# A helical minibinder against a Hyphomicrobiales aldolase

The starting design was a helical minibinder of 91 residues, set against an aldolase from Hyphomicrobiales, or possibly one domain of it. All structures and binding effects described here were computed, not observed.

Target sequence: MSTFDKREDTFEKTFVHEEELQFRAEARRNKLLGLWAAEKLGKSPEQARIYANDLVAAETAANASQIVLERVIKDFQAAGVDQSEHQVRRMMDELLATATAEIKAGK

Starting design: DDDDDDEEFIYVLRRAILLLRIQREEGDPEDMVEILKALFAILREHVEDAVRIFIESIEEAIEESDDPEAYYILMKAFERFLEEIIRRLSR

The predicted pose of the binder on its target:
Amino acid sequence: MSTFDKREDTFEKTFVHEEELQFRAEARRNKLLGLWAAEKLGKSPEQARIYANDLVAAETAANASQIVLERVIKDFQAAGVDQSEHQVRRMMDELLATATAEIKAGK
Amino acid sequence: DDDDDDEEFIYVLRRAILLLRIQREEGDPEDMVEILKALFAILREHVEDAVRIFIESIEEAIEESDDPEAYYILMKAFERFLEEIIRRLSR
Repeated sequence: MSTFDKREDTFEKTFVHEEELQFRAEARRNKLLGLWAAEKLGKSPEQARIYANDLVAAETAANASQIVLERVIKDFQAAGVDQSEHQVRRMMDELLATATAEIKAGK
Repeated sequence: DDDDDDEEFIYVLRRAILLLRIQREEGDPEDMVEILKALFAILREHVEDAVRIFIESIEEAIEESDDPEAYYILMKAFERFLEEIIRRLSR
């Protein structure tokens, strides 16, 4: 039936679109997090860009958020940066909200 | 085991493709280069699996096909592949 076909097709497109939006938001969150972390680590602008994009690429993994969190925490601990795991988790949450808002605004 | 590794690798490849599409649409050229380098590093850790899967797929197609034209096309493509390898290693 045409009506049911349209509903089913629309639902599937909506579900796939939401997954792609979530991935885009998380990848952008990782870039923003990487730039923030690189600043705390004292990296040059070029080094910060590399660091941030390494975190973006990490989103390809199934447990990417945990991988990214652990990498930032490990780097902070090694460099003596005074940021706790709780502070990094909070930053990740805030940056995800920022990234989501940017994507919804067409940026 | 092998099935779990393949599924995880497929997951990574699908997300890598999506990331590449996003970067082509929105990314600065400098970011695209760094993303490519990072993705290549990931792929290097799996290159043995990718080659093995490719070869196994060819072997299965050969065993399942009775079509001589398909065999000819495959053999010609493989010949060209081997010639390219030799050419690059001989420089």

The binder lay with its first two helices against a largely helical face of the target. From the first helix, Tyr11, Val12, Arg15, Leu18, Leu19 and Ile22 covered a patch that included the target's Phe23, Val56, Thr60, Ala61 and Ala62. The binder's Glu25 and Glu26 paired with target arginines. From the second helix, Glu30, Asp31, Glu34 and Ile35 met the area around the target's Lys31, Arg49 and Asn53.

Each mutant was built on the best design so far, called the working design, and compared with it.

## Alanine in place of Ile73

Ile73, in the binder's fourth helix, had no steady contact with the target. With alanine there, the binder was predicted to hold the target about as firmly. Alanine made no contact either, and the starting design was retained.

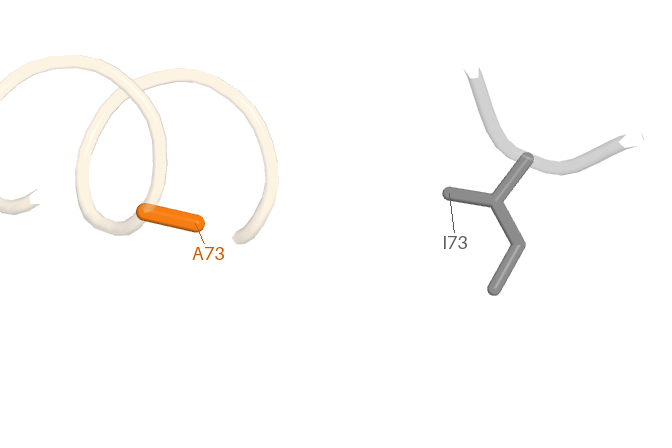
Alanine in place of Ile73, with the old binder overlaid on the new pose; close-ups show old side chains in gray, new ones in orange and target residues in blue, though none is near enough here. Throughout, dashed lines are the polar contacts of just the one model drawn; only those that persist from model to model count as bonds in the text.

## Tyrosine in place of Arg15

The binder's Arg15 rested on the target's Phe23 and Thr60, and held Glu59 by a salt bridge and a backbone hydrogen bond. The tyrosine mutant's modelled grip was essentially no tighter or looser, and it was not adopted. The ring kept the packing but lost the bonds to Glu59. New contacts, from binder Tyr11 to target Thr60 and binder Ile42 to target Ala57, may have compensated.

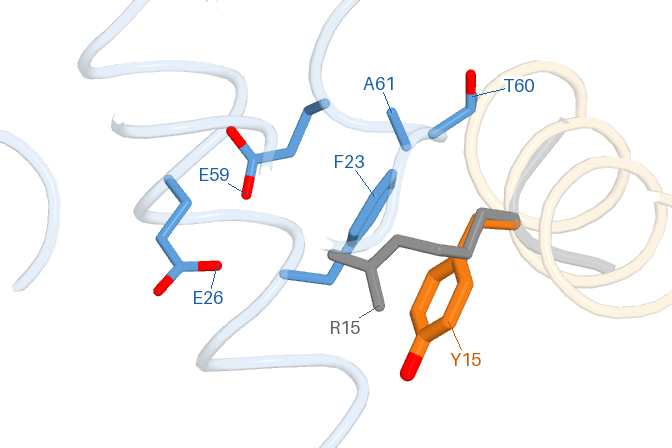
Tyrosine in place of Arg15, with the target's Phe23, Glu59 and Thr60.

## Phenylalanine in place of Tyr11, aspartate in place of Glu34

The binder's Tyr11 lay on the target's loop residues Ala61 and Ala62, and its Glu34 on the target's Ile50 and Asn53. For predicted binding, the paired mutations were beneficial, and this mutant became the working design.

Both replacements kept those contacts, and Asp34 added a salt bridge to the target's Arg49 and a hydrogen bond to Asn53. The shorter side chain may have placed its carboxylate better, though neither mutation was tested alone. Elsewhere, binder Arg15 bonded to the target's Ala61 backbone and binder Ile42 reached Ala57, while binder Asp31 stopped packing on Asn53.

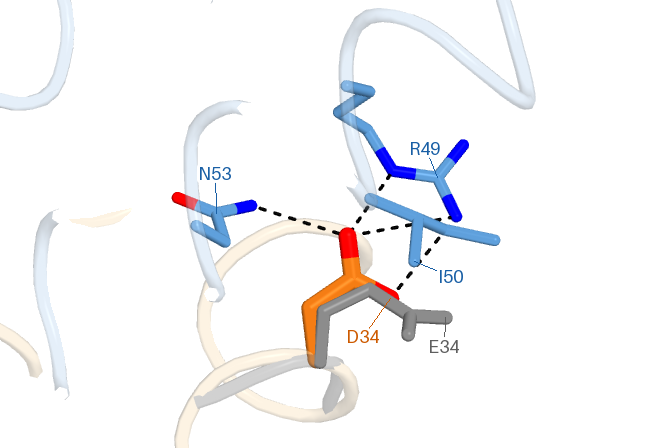
Aspartate in place of Glu34, with the target's Arg49, Ile50 and Asn53.

## Isoleucine in place of Val12, lysine in place of Glu26

The binder's Val12 touched the target's Thr60, and its Glu26 formed salt bridges with the target's Arg24 and Arg28. When both mutations were tried, computed binding held steady, and neither was kept. Ile12 still met Thr60, whereas Lys26 found no lasting partner. The tolerated charge reversal suggested that these salt bridges contributed little, unless isoleucine masked their loss.

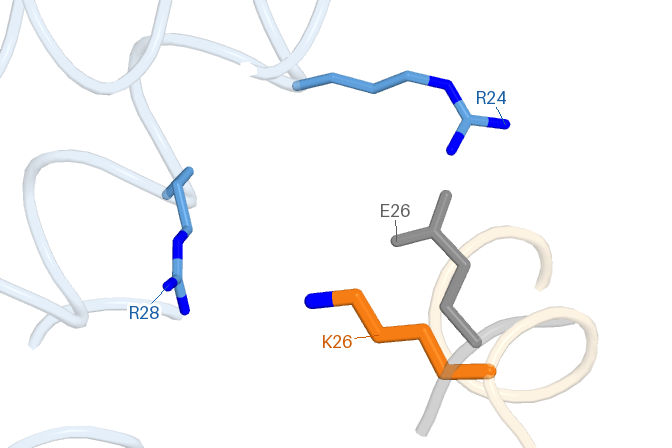
Lysine in place of the binder's Glu26, with the target's Arg24 and Arg28.

## Leucine in place of Ile35

The binder's Ile35 sat against the target's Asn53 and Val56. On the predictions, leucine was a loss for binding, so isoleucine stayed. Leu35 touched Val56 and Ala57 instead. Despite some new packing elsewhere, the hydrogen bonds from binder Asp34 to target Asn53 and from binder Arg15 to target Ala61 disappeared. Moving the side chain's branch point probably shifted how the helices sat.

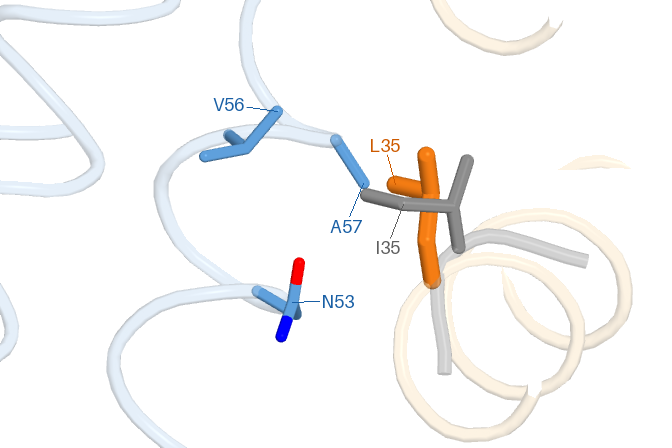
Leucine in place of Ile35, with the target's Asn53, Val56 and Ala57.

## Glutamine in place of Arg15

Besides its packing and salt bridge, the binder's Arg15 now bonded to the target backbone at Glu59 and Ala61. With glutamine, the binder was expected to hold the target less firmly, and the mutant was dropped. Gln15 kept only the packing on Phe23 and Thr60, and binder Val12 left Thr60. Glutamine apparently offered neither arginine's reach nor tyrosine's broad face.

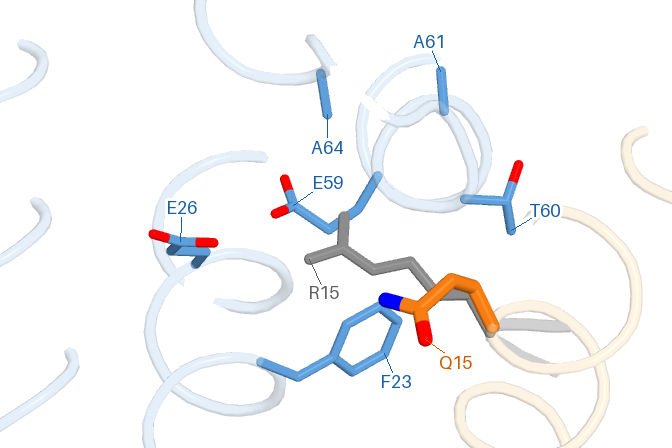
Glutamine in place of Arg15, with the target's Phe23, Glu59, Thr60 and Ala61.

## Isoleucine in place of Arg15

Isoleucine next replaced the same binder arginine, which spanned the target's Phe23, Glu59, Thr60 and Ala61. This mutant's predicted grip was far looser, and arginine remained. Ile15 touched Phe23, Glu59 and Thr60 without any polar bonds, and binder Leu18 lost the target's Glu20. A short, branched hydrocarbon probably fitted poorly here and left nearby polar groups unpartnered.

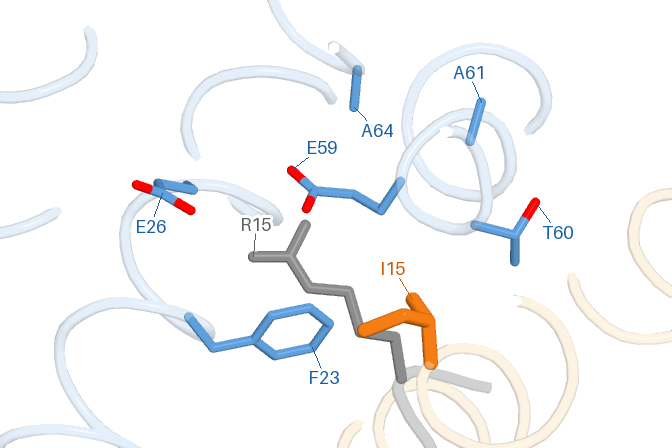
Isoleucine in place of Arg15, with the target's Phe23, Glu59, Thr60 and Ala61.

## Alanine in place of Phe11, phenylalanine in place of Ile42

The binder's Phe11 covered the target's Ala61 and Ala62, and its Ile42 touched Ala57. For modelled binding, the combination was harmful, and it was discarded. Neither replacement kept a steady contact, and binder Arg15 traded its bonds to Glu59 for one to the target's Thr60 backbone. Lost nonpolar packing was a plausible cause, but the mutations' shares could not be separated.

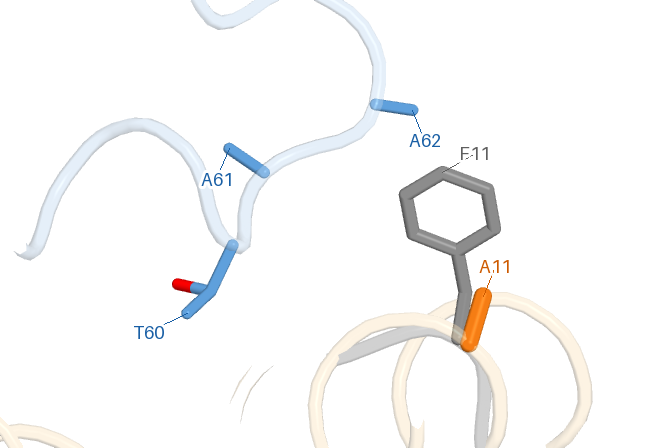
Alanine in place of Phe11, with the target's Thr60, Ala61 and Ala62.

## Isoleucine in place of Leu43

Leu43, in the binder's second helix, made no lasting contact with the target. When isoleucine was tried, binding stayed about level in the model. This conservative replacement also stood clear of the target and was not carried forward.

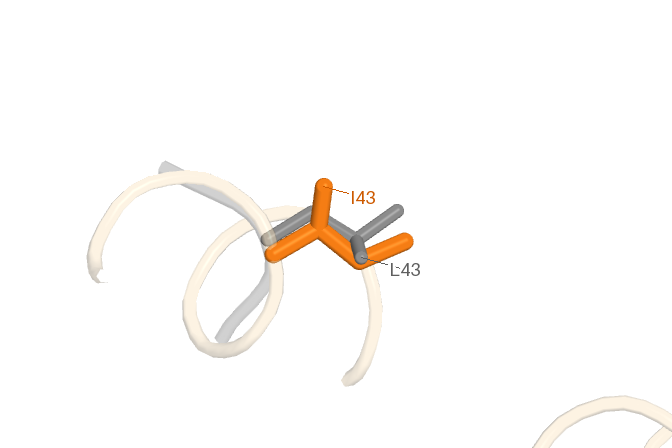
Isoleucine in place of Leu43, with no target residue close enough to draw.

## Leucine in place of Asp31

The binder's Asp31 formed a salt bridge with the target's Lys31 and a hydrogen bond with Asn53. Leucine proved a large loss for predicted binding and was rejected. The mutant could not be placed reliably on the target, so its contacts were unknown. Leucine resembles aspartate in shape but can make neither bond, which suggested that the carboxylate mattered.

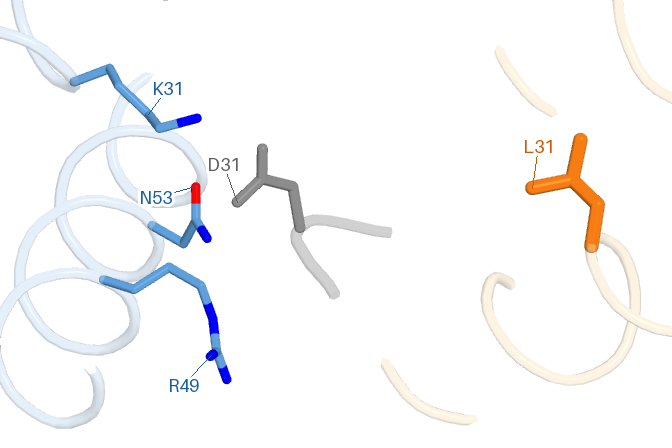
Leucine in place of Asp31, overlaid on the earlier design's pose, with the target's Lys31, Arg49 and Asn53.

## Glycine in place of Asp34

The binder's Asp34 engaged the target's Arg49, Ile50 and Asn53. With glycine, the binder held the target less firmly in the calculations, so aspartate stayed. Gly34 only grazed Asn53. Binder Glu30 stopped packing on Arg49, although binder Asp31 regained packing on Asn53. The missing side chain offered a likely explanation, and glycine may also have loosened the helix.

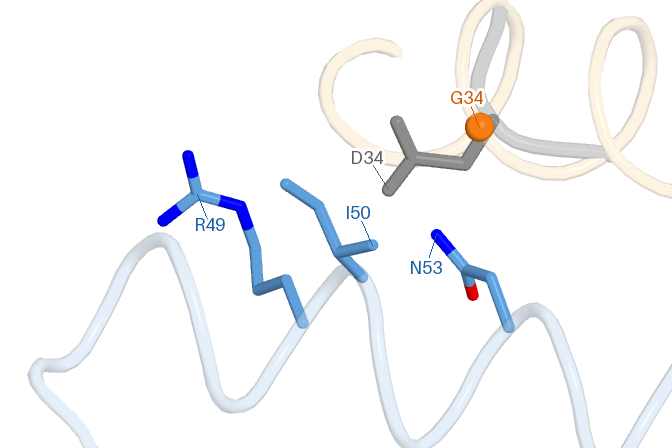
Glycine in place of Asp34, with the target's Arg49, Ile50 and Asn53.

## Isoleucine in place of Phe11

The binder's Phe11 lay over the target's Ala61 and Ala62. The isoleucine mutant's computed grip was much the same, and phenylalanine was retained. Ile11 touched only Ala62, and binder Arg15 lost its salt bridge to the target's Glu59. Neither an aromatic ring here nor that salt bridge seemed essential.

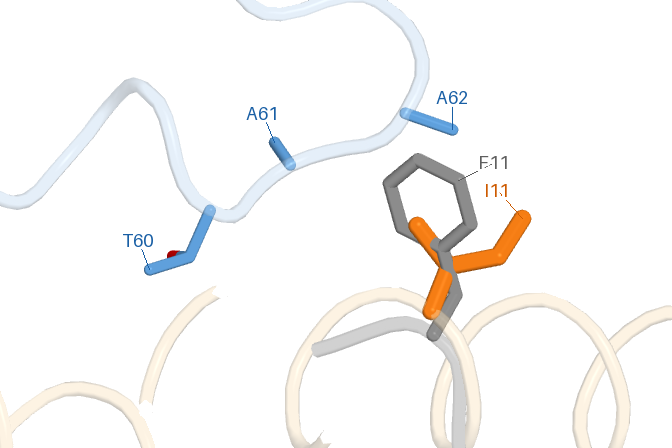
Isoleucine in place of Phe11, with the target's Thr60, Ala61 and Ala62.

## Glutamine in place of Arg15, methionine in place of Ile42

The binder's Arg15 bonded to the target's Glu59 and Ala61, while its Ile42 rested on Ala57. For expected binding, these mutations together were harmful, and both were dropped. Met42 preserved the Ala57 contact, but Gln15 again lacked arginine's polar bonds, and binder Val12 again left Thr60. Glutamine alone had fared similarly, making it the likelier cause.

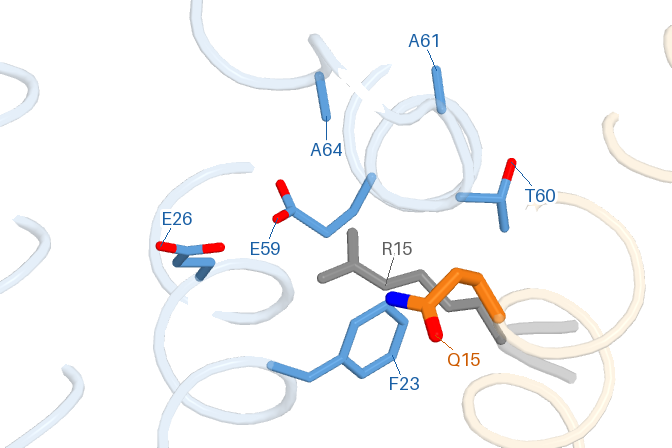
Glutamine in place of Arg15 in the double mutant, with the target's Phe23, Glu59, Thr60 and Ala61.

## Glycine in place of Ala50

The binder's Ala50, in its third helix, had no steady target contact. When glycine was tried, predicted binding rose sharply, and this mutant became the working design. Gly50 made no contact either, so the contacts did not explain the gain. An adjustment within the binder's fold was one possibility.

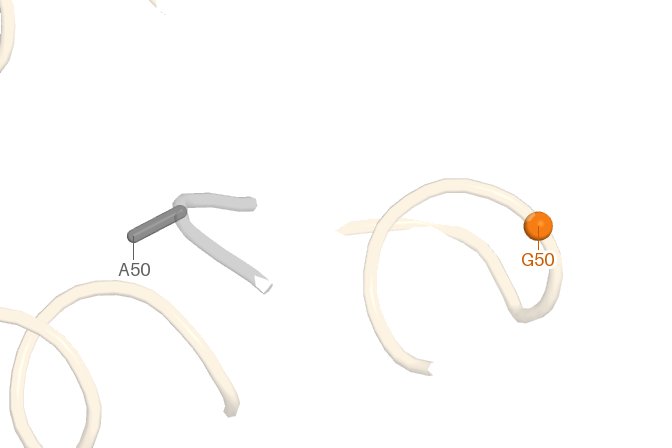
Glycine in place of Ala50, with the old binder overlaid on the new pose and no target residue near enough to draw.

## Valine in place of Ile35, glycine in place of Phe54

The binder's Ile35 touched the target's Asn53 and Val56, while its Phe54, in the third helix, had no regular partner on the target. As modelled, the pair was a non-event for binding and was not adopted. Val35 kept only Asn53, and Gly54 remained out of contact.

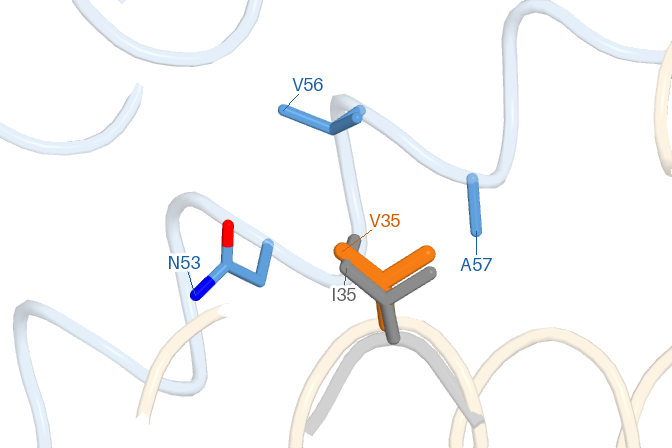
Valine in place of Ile35 in the double mutant, with the target's Asn53, Val56 and Ala57.

## Valine in place of Ile35

Valine alone then replaced the binder's Ile35, the neighbor of target Asn53 and Val56. The binder was predicted to hold the target about as firmly, and isoleucine stayed. Val35 again touched only Asn53. Unlike leucine, valine branches next to the backbone as isoleucine does, so that shape seemed to matter more than reaching Val56.

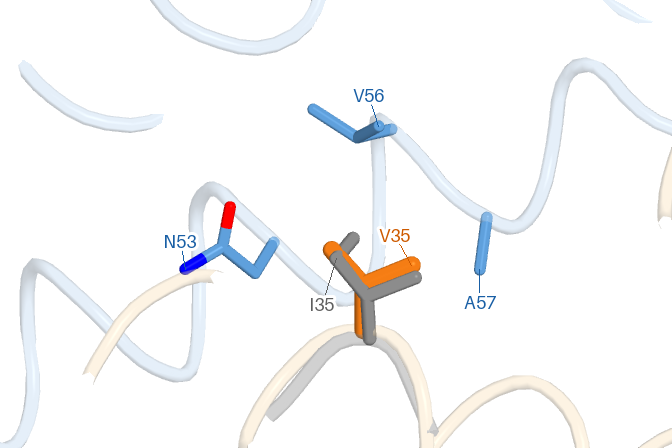
Valine in place of Ile35, with the target's Asn53, Val56 and Ala57.

## Proline in place of Glu45

Glu45, in the binder's second helix, had no persistent target contact. The proline mutant's modelled grip was tighter, and it became the working design. Pro45 also lay off the interface, leaving the gain unexplained by contacts. Proline restricts the backbone and might have altered the local fold.

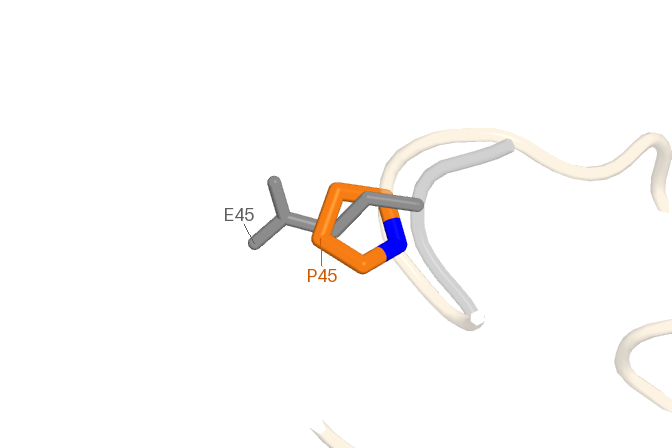
Proline in place of Glu45, with no target residue close enough to draw.

## Serine in place of Ala16

The binder's Ala16 only brushed the target's Thr60. For computed binding, serine was inconsequential, and it was not kept. Ser16 touched Thr60 just as lightly, its hydroxyl apparently finding no useful partner.

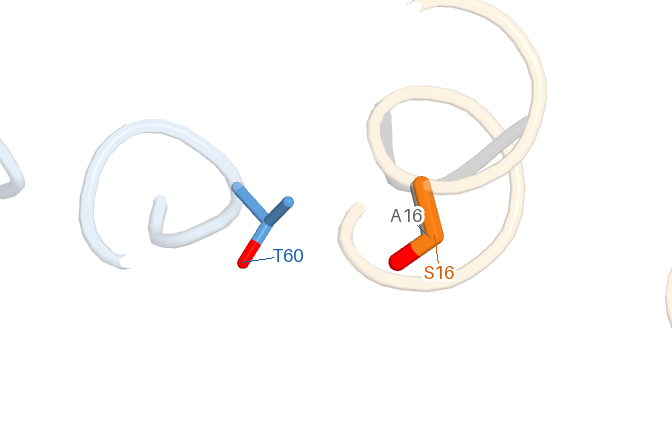
Serine in place of Ala16, with the target's Thr60.

## Tyrosine in place of Asp31

The binder's Asp31 still bonded to the target's Lys31 and Asn53. When tyrosine was tried, predicted binding dropped, and aspartate remained. The ring lay against the target's Lys31 and Arg49 without either original bond, and binder Asp34 lost its hydrogen bond to Asn53. Added packing from binder Arg15 and Ile35 apparently could not replace the polar network.

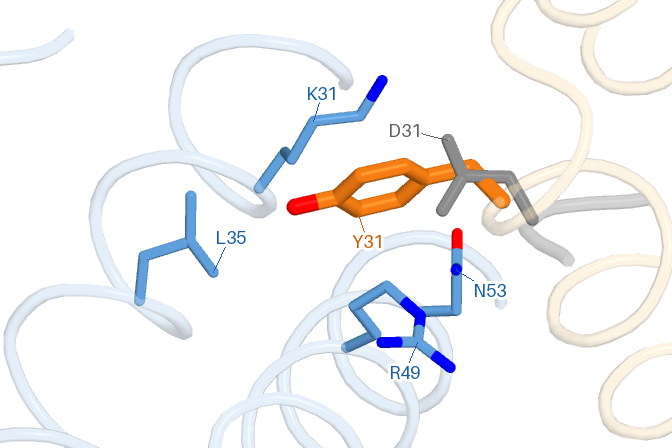
Tyrosine in place of Asp31, with the target's Lys31, Arg49 and Asn53.

## The resulting design

The best design carried Phe11, Asp34, Pro45 and Gly50. It was predicted to bind far better than the starting design, with a confidently modelled interface.

Final design: DDDDDDEEFIFVLRRAILLLRIQREEGDPEDMVDILKALFAILRPHVEDGVRIFIESIEEAIEESDDPEAYYILMKAFERFLEEIIRRLSR

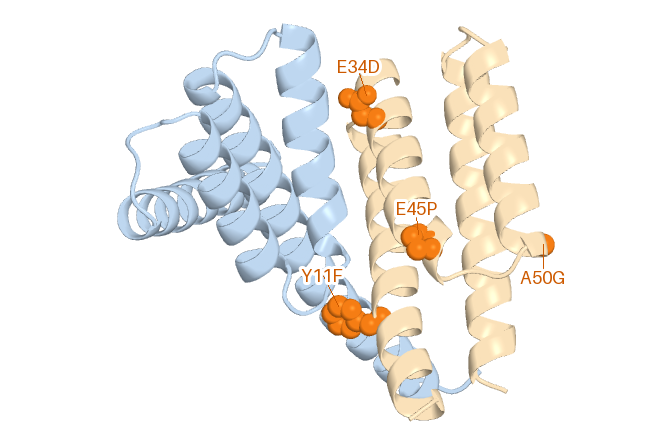
The whole final complex, with the target in pale blue, the binder in pale orange and side chains that differ from the start as orange spheres.

## What this target wants from a binder

The predictions favored acidic side chains facing the target's Lys31, Arg49 and Asn53. Binder Asp31 and Asp34 filled this role, alongside Glu30. Leucine or tyrosine at binder position 31, and glycine at 34, were changes to avoid.

At binder position 15, they favored arginine, which could both lie on the target's Phe23 and Thr60 and bond to the backbone at Glu59 and Ala61. Tyrosine was tolerated in the starting design, but glutamine and especially isoleucine were disfavored.

Nonpolar packing completed the interface. The predictions accepted phenylalanine or isoleucine at binder position 11, against the target's alanine loop, and preferred isoleucine or valine to leucine at 35. Binder Leu18, Leu19 and Ile22 covered the target's Phe23 but were never varied, while the salt bridges of binder Glu26 appeared dispensable. Away from the interface, the predictions favored the binder's Gly50 and Pro45, for reasons the contacts did not reveal.